# Reshaping a nanobody against the S1 domain of Rrp4

A tyrosine, the only aromatic residue in the site, sits in a loop between a proline and an aspartate. Nearby strands add a second aspartate, a lysine and a patch of aliphatic side chains. This surface belongs to our target, the S1 motif domain of exosome complex component Rrp4 from Methanosarcina mazei.

Target sequence: NDVVIGVVIVVTPSNWILDIAAPYDGLLHVSEYPRRVESREMPEILDVGDSVILRVRDVDSSMKIELALR

Starting nanobody (VHH): QLQLVESGGGLVQAGGSMRLSCAASGSISIYRMGWHRQAPGKQRELVAAIGPRHTYYDDSVKGRFTISRDNTKNTVYLQMNSLKVEDTAVYYCARWDFDDERYAYWGQGTQVTVSS

Here is the predicted structure of the unmutated complex.
């Protein structure tokens, strides 16, 4: 599990989309947050421009880079 | 629809330098942009990518190629130094699409030929 620094670029209803040093954008699914989060609350937790340290969970063949907070 | 147009390719001697440009018809400021290349008989491969803050390079070009962007001109660049014959390929500019989770927008490509 590699550690990366990501910058939030888009907040969707279920994912934070992150700019990372990788071929593709990273995805942090809302379920990775340790408590239940409604979609409207997501920008209050992490918003566009925020930097966050994350772990790479999966790099699958569908070109997704799934991230985790821990 | 987003249009991407590459320019700057041509013939160059091994050891030489070349700069490619990719002009976009709209804003690219929040998007990941990539340079890919395809040599004859080979699959297209990502060479370098640039997001708003971060860059990525394939191992084959690290230290030789530099990707950059000018968001005010909606333009992405690839500075290629210390060129080798194996860098010969058609180079494509592409934009990553968040919804489709792939490079979904592509230019027509520009030929780079490196002669020994």
């Amino acid at each position: 599990n590699d550690v990366v620094i990501g910058v939030v670029i888009v907040v969707t209803p279920s994912n934070w989309i992150l700019d990372i040093a990788a071929p593709y954008d990273g995805l942090l699914h809302v379920s990775e947050y340790p408590r239940r989060v409604e979609s409207r609350e997501m920008p209050e937790i992490l918003d566009v421009g925020d930097s966050v340290i994350l772990r790479v969970r999966d790099v699958d063949s569908s070109m997704k880079i799934e991230l985790a907070l821990r | 629809q987003l249009q991407l147009v590459e320019s700057g390719g041509g013939l160059v001697q091994a050891g030489g330098s070349m700069r490619l440009s990719c002009a976009a018809s709209g804003s690219i400021s929040i998007y990941r942009m990539g340079w890919h290349r395809q040599a004859p008989g080979k699959q297209r491969e990502l060479v370098a990518a640039i997001g708003p803050r971060h860059t990525y390079y394939d191992d084959s070009v690290k230290g030789r190629f530099t990707i950059s962007r000018d968001n005010t001109k909606n333009t992405v660049y690839l500075q290629m130094n210390s060129l080798k014959v194996e860098d010969t390929a058609v180079y494509y500019c592409a934009r990553w699409d968040f919804d489709d989770e792939r490079y979904a927008y592509w230019g027509q490509g520009t030929q780079v030929t490196v002669s020994s």

All structures and binding outcomes described here come from computation, not from measurement. Residues are numbered sequentially along each chain, without an antibody numbering scheme.

In the starting model, all three binding loops (CDRs) take part. The binder's R32 in CDR1 meets target D19 and D25, CDR2 lies along target D19 to P23, and CDR3 brings aromatic rings to target Y24 and the aliphatic patch. Each round makes one or two replacements in the running best, which at first is the starting design.

## Round 1: G51→K

The binder with G51→K should bind the target far less avidly than the running best. G51, in CDR2, only grazes target D19. A lysine might seem a natural partner for that aspartate, but the variant cannot be placed on the target with confidence. There is probably too little room for a long side chain, so glycine stays.

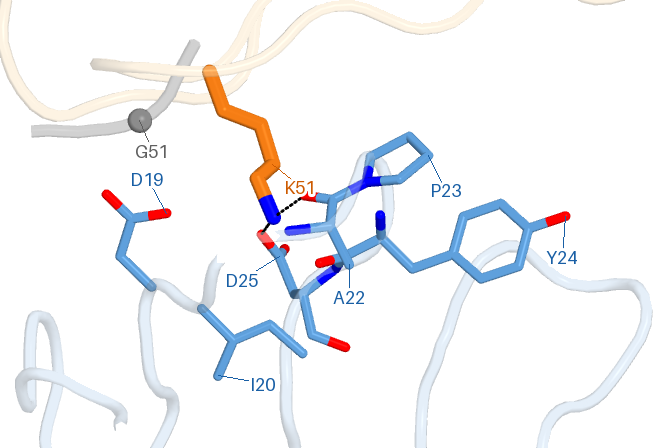
G51→K near target D19, Y24 and D25, with the old side chain in gray, the new one in orange and target residues in blue. Here and below, any dashes link polar atoms that lie close in one sampled model; the text counts only contacts that most of the models share.

## Round 2: P52→K and Y56→M

The variant with P52→K and Y56→M is predicted to be much less able to bind the target. In CDR2, P52 rests against target I9 and D19, while Y56 covers target A21, A22 and P23. No reliable complex emerges once both change. Trading two rigid rings for flexible chains may loosen the fit, though neither replacement can be blamed alone.

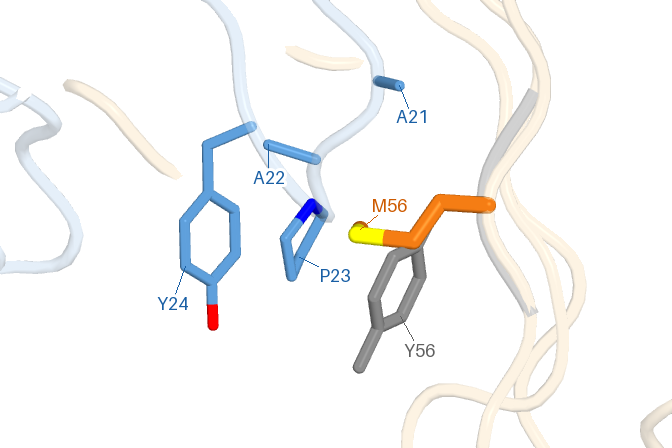
Y56→M, overlaid on the earlier pose, beside target A21, A22, P23 and Y24.

## Round 3: W96→R

When W96→R is introduced into the running best, predicted binding declines. The indole of W96, in CDR3, lies against target Y24, D25 and M63. Arginine could in principle pair with the aspartate, but the model settles on no dependable arrangement. A broad ring seems to serve this spot better than a positive charge.

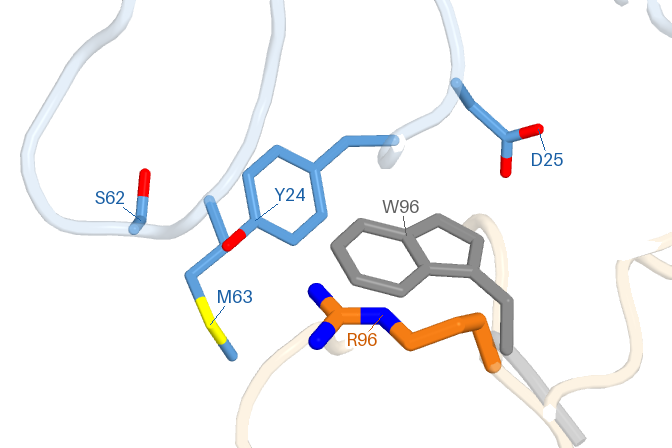
W96→R with target Y24, D25, S62 and M63.

## Round 4: Y103→V

The binder with Y103→V is expected to bind far less avidly than the running best. Y103, in CDR3, leans on target Y24 and forms a hydrogen bond to the backbone of target P23. The variant's position on the target is uncertain. Short, branched valine probably cannot reach across to the target's tyrosine as an aromatic ring does.

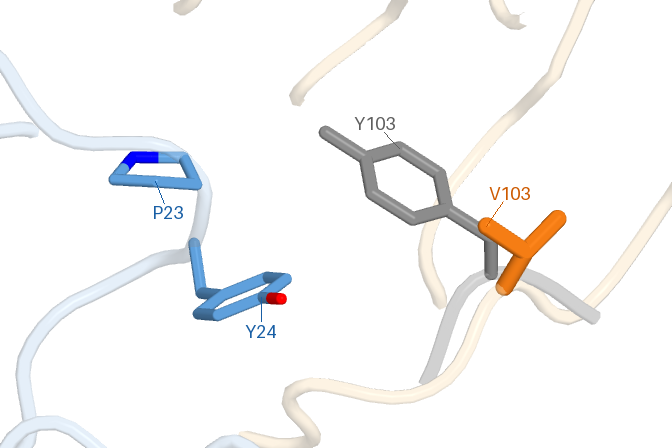
Y103→V, overlaid on the earlier pose, beside target P23 and Y24.

## Round 5: H54→S and W96→R

Together, H54→S and W96→R are predicted to leave the binder much less able to bind. H54, in CDR2, makes backbone hydrogen bonds with target D19 and nestles against target D19, I20 and A21, while W96 borders target Y24. The variant has no trustworthy pose. Since it fares worse than W96→R alone, serine appears to add a cost, perhaps by covering less surface than histidine.

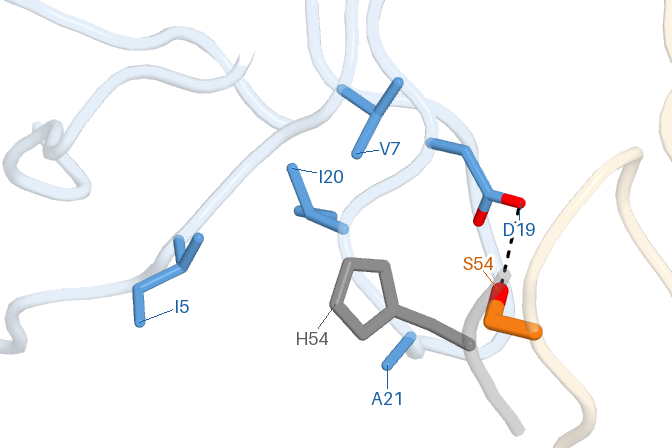
H54→S with target V7, D19, I20 and A21.

## Round 6: Y56→N and W96→L

When Y56→N and W96→L enter the running best, modelled binding declines. The pair removes two aromatic rings from the same target loop, one at target A21 to P23 and the other at target Y24 and D25. The smaller side chains may cover that loop poorly, but without a well-defined complex their separate effects remain unclear.

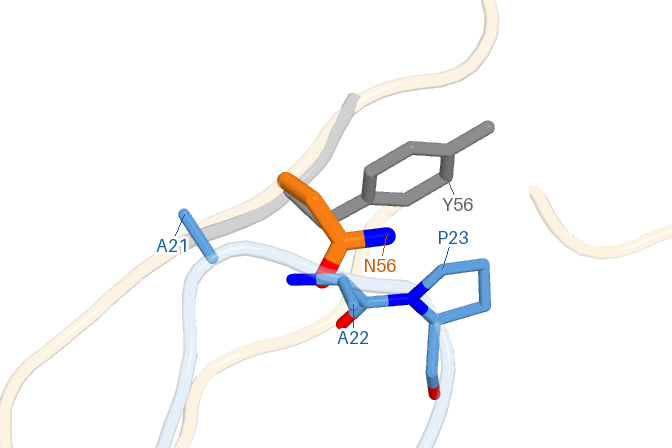
Y56→N, overlaid on the earlier pose, beside target A21, A22 and P23.

## Round 7: R32→M

The binder with R32→M is expected to bind far less avidly than the running best. R32 forms salt bridges with target D19 and D25, donates hydrogen bonds to the backbone of target I20 and A22, and touches target Y24. Methionine is long but has neither the charge nor the donors, which likely explains why no convincing bound arrangement appears.

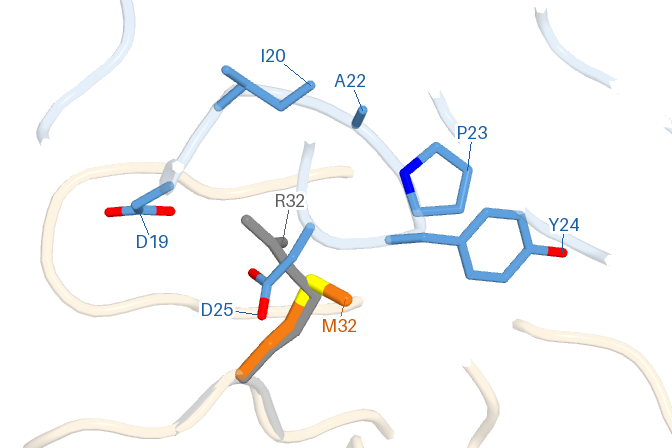
R32→M, overlaid on the earlier pose, among target D19, I20, A22, Y24 and D25.

## Round 8: P52→S and Y103→N

The variant with P52→S and Y103→N is predicted to be less able to bind. It gives up the proline ring beside target I9 and the aromatic ring beside target Y24, and its docking is unresolved. Small polar side chains are plausibly poor partners for these largely nonpolar neighbours, although either replacement could account for the loss.

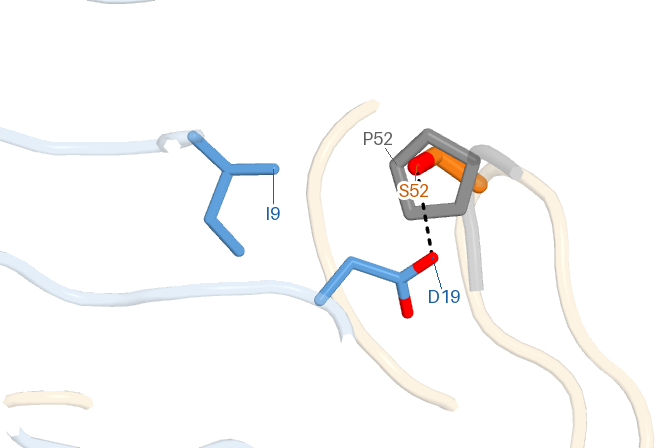
P52→S with target I9 and D19.

## Round 9: H54→Y and W96→S

With H54→Y and W96→S in the running best, computed binding falls steeply. Tyrosine needs more room than the histidine that fits against target D19 to A21, and serine offers little of the surface that tryptophan presents to target Y24. Crowding, lost packing or both may be responsible, as there is no reliable pose to distinguish them.

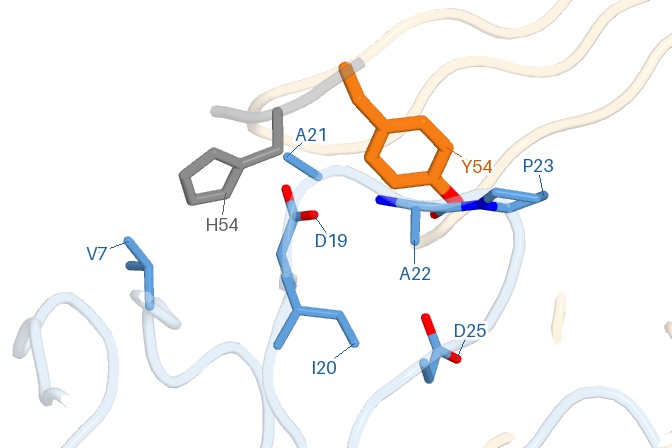
H54→Y with target V7, D19, I20 and A21.

## Round 10: Y56→I

The binder with Y56→I is predicted to bind much less avidly than the running best. The flat ring of Y56 spans target A21, A22 and P23, and with isoleucine in its place the model finds no secure fit. Hydrophobicity alone therefore seems insufficient, and this stretch of loop may call for a broad face. The starting design remains the running best.

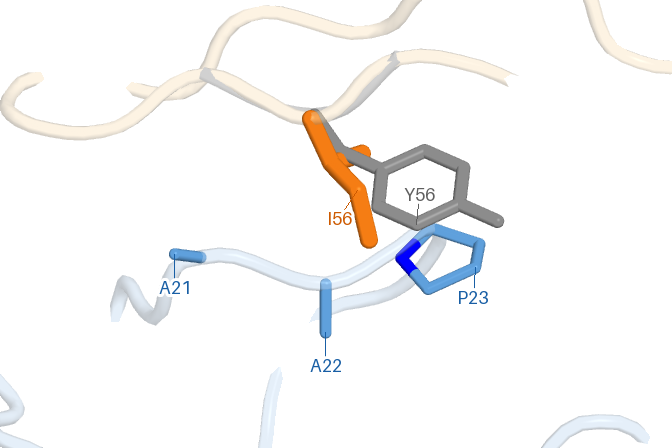
Y56→I, overlaid on the earlier pose, beside target A21, A22 and P23.

## Round 11: R53→Y

The R53→Y replacement is predicted to leave the binder better able to bind. R53, in CDR2, touches target V7 and hydrogen bonds through its own backbone to target D19, but forms no salt bridge. Tyrosine keeps that bond and spreads across target V7, I9 and D19, suggesting that a ring suits this mostly aliphatic strand surface better than a charge.

Elsewhere, binder H54 gains a hydrogen bond to target D19, while W96 loses contact with target M63 and F98 with target D25. Y53 is carried forward.

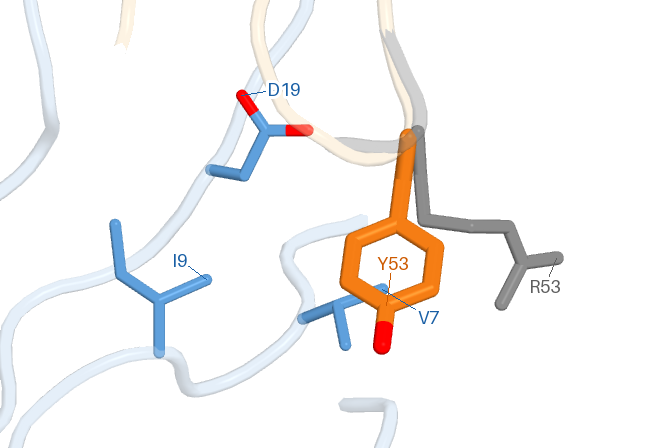
R53→Y with target V7, I9 and D19.

## Round 12: G51→N and W96→P

When G51→N and W96→P are introduced, predicted binding declines. N51 hydrogen bonds to target D19 and D25, but P96 keeps none of tryptophan's contacts, and the binder shifts. R32 loses its salt bridge to target D19 and its bonds to the backbone of target I20 and A22.

New contacts do appear, from R32 to the backbone of target P23, I30 to target V10 and framework L46 to target Y24. They evidently do not compensate. Asparagine may compete with R32 for the aspartates, though the proline could also drive the shift.

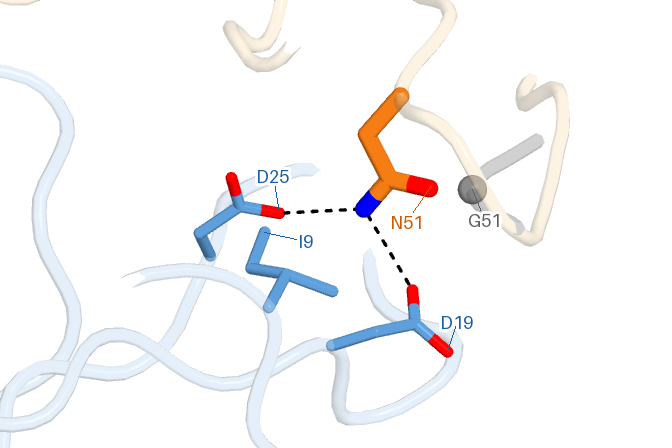
G51→N with target I9, D19 and D25.

## Round 13: G51→L

The binder with G51→L is expected to bind far less avidly than the running best. Where glycine just brushes target D19, leucine leaves the complex ill defined. A nonpolar side chain thus fares about as poorly as lysine, which points to bulk as the problem, perhaps because R32 needs access to the same aspartate.

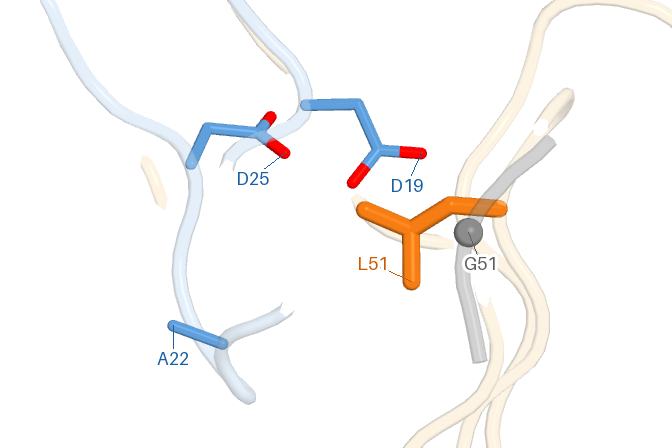
G51→L with target D19, A22 and D25.

## Round 14: D100→S and Y103→F

The variant with D100→S and Y103→F is predicted to be better able to bind. Position 100, in CDR3, makes no lasting target contact before or after. F103 keeps a ring against target Y24 but drops the hydrogen bond to target P23, so the hydroxyl appears dispensable.

R32 now touches target P23, and W96 gains a hydrogen bond to target D25. Meanwhile H54 loses its added bond to target D19, Y56 its contact with target A21, and E101 its packing against target K64. These exchanges do not reveal which replacement helps, and both are carried forward.

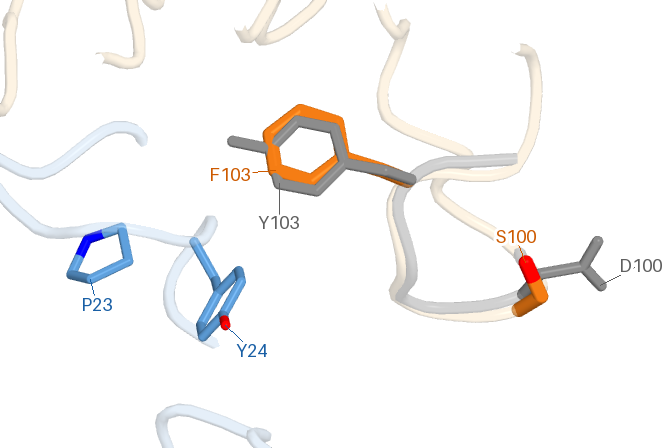
Y103→F and D100→S, shown with target P23 and Y24.

## Round 15: P52→Q and F98→W

When P52→Q and F98→W enter the running best, modelled binding holds about steady. Q52 still touches target I9 and trades packing against target D19 for a backbone hydrogen bond to it. In CDR3, W98 retains phenylalanine's contacts with target I9, V10 and I17, adding packing and a hydrogen bond at target D25.

H54 and E101 recover the contacts they lost in round 14, but R32 and W96 give up those they gained. The changes seem to cancel, and neither replacement is kept.

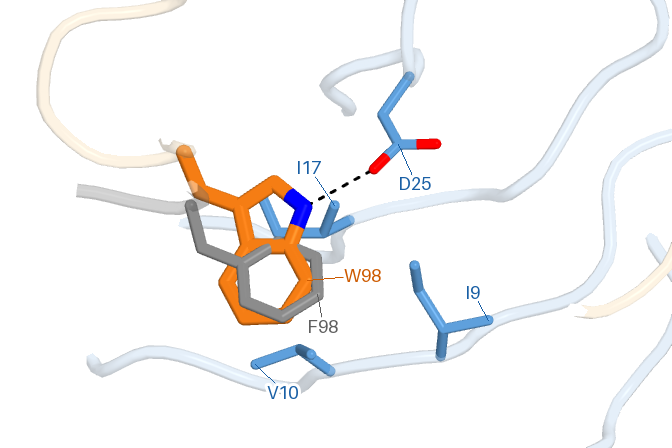
F98→W with target I9, V10, I17 and D25.

## Round 16: G51→D and E101→R

The binder with G51→D and E101→R is expected to bind far less avidly than the running best. E101, in CDR3, touches target L27 and forms a salt bridge with target K64. Arginine would put a positive charge near that lysine, while D51 would bring bulk and negative charge near target D19. Either could be harmful, and the variant cannot be docked reliably.

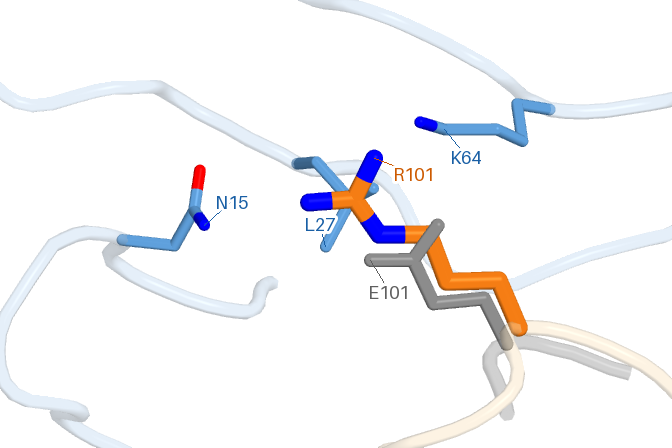
E101→R, overlaid on the earlier pose, beside target N15, L27 and K64.

## Round 17: I30→Y and Y53→F

Together, I30→Y and Y53→F are predicted to leave the binder less able to bind. Position 30, in CDR1, only skims target I9 with either side chain. F53 reproduces tyrosine's contacts with target V7, I9 and D19, and H54 even gains a hydrogen bond to that aspartate. The contacts do not explain the decline, and both replacements are set aside.

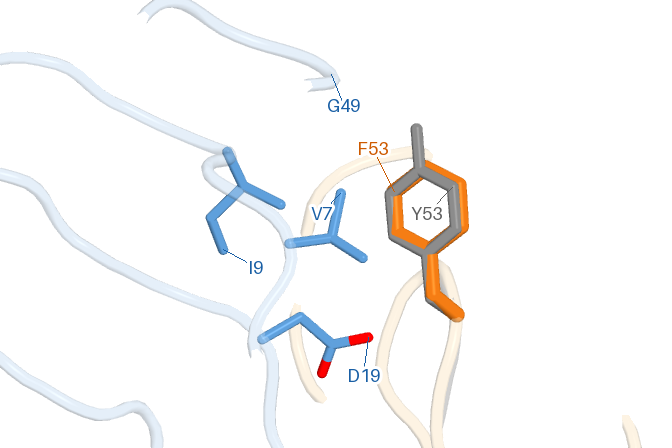
Y53→F with target V7, I9, D19 and G49.

## Round 18: G51→R and W96→R

When G51→R and W96→R are introduced, computed binding drops sharply. One arginine fills the apparently tight position beside target D19. The other displaces the indole that rests on target Y24 and bonds to target D25. No credible complex results, again suggesting that positive charge near the aspartates is of little use unless it fits.

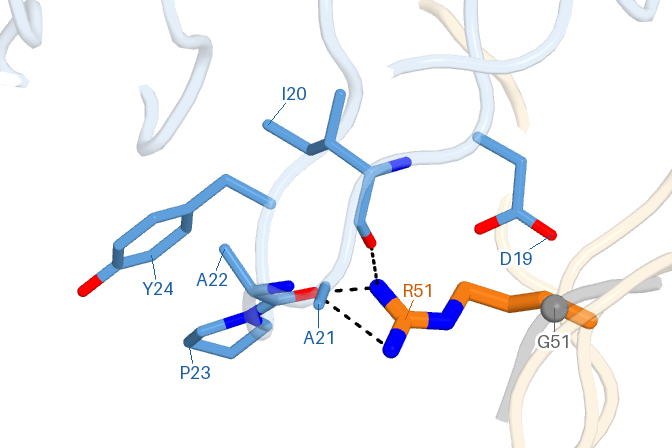
G51→R with target D19, I20, A21, A22, P23 and Y24.

## Round 19: Y56→W and E101→M

The binder with Y56→W and E101→M is predicted to bind more avidly than the running best. Y56 reaches only target A22 and P23 at this stage, whereas the larger W56 also covers target A21. M101 gives up the salt bridge but lies against target I17, D25, L27 and K64. Wider packing at both positions plausibly outweighs the lost charge pair, though their shares cannot be separated. Both are kept.

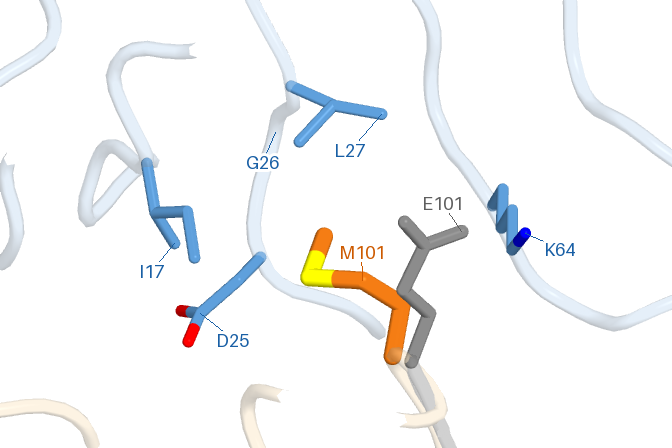
E101→M with target I17, D25, G26, L27 and K64.

## What this target wants from a binder

The best design overall carries R53→Y, Y56→W, D100→S, E101→M and Y103→F. It is predicted to bind far better than the start, and its interface is modelled with confidence.

Final sequence: QLQLVESGGGLVQAGGSMRLSCAASGSISIYRMGWHRQAPGKQRELVAAIGPYHTWYDDSVKGRFTISRDNTKNTVYLQMNSLKVEDTAVYYCARWDFDSMRFAYWGQGTQVTVSS

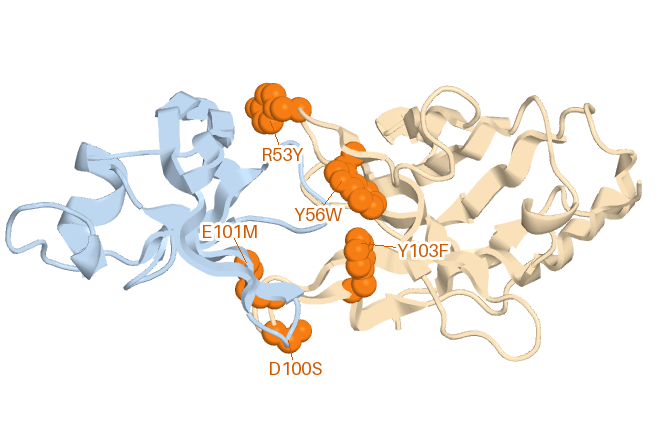
The whole final complex, with the target in pale blue, the binder in pale orange and side chains that differ from the start as orange spheres.

The predictions favor a polar centre surrounded by rings. At the centre, binder R32 bridges target D19 and D25 and bonds to the loop backbone between them. In CDR2, they favor glycine at position 51, with H54 holding the backbone against target D19 and proline as a suitable neighbour at 52.

Around this centre, they favor tyrosine at binder position 53 over target V7 and I9, a large aromatic at 56 over target A21 to P23, and W96 and F103 against target Y24. An aromatic at 98 covers target I9, V10 and I17, and methionine at 101 extends the packing toward target L27. Support for W56, S100, M101 and F103 over their predecessors comes only from paired replacements.

The predictions argue against adding a side chain at binder position 51, removing the arginine at 32, or putting nonaromatic residues at 56, 96 or 103. They also give little reason to add charges or hydrogen bonds at the expense of a close fit.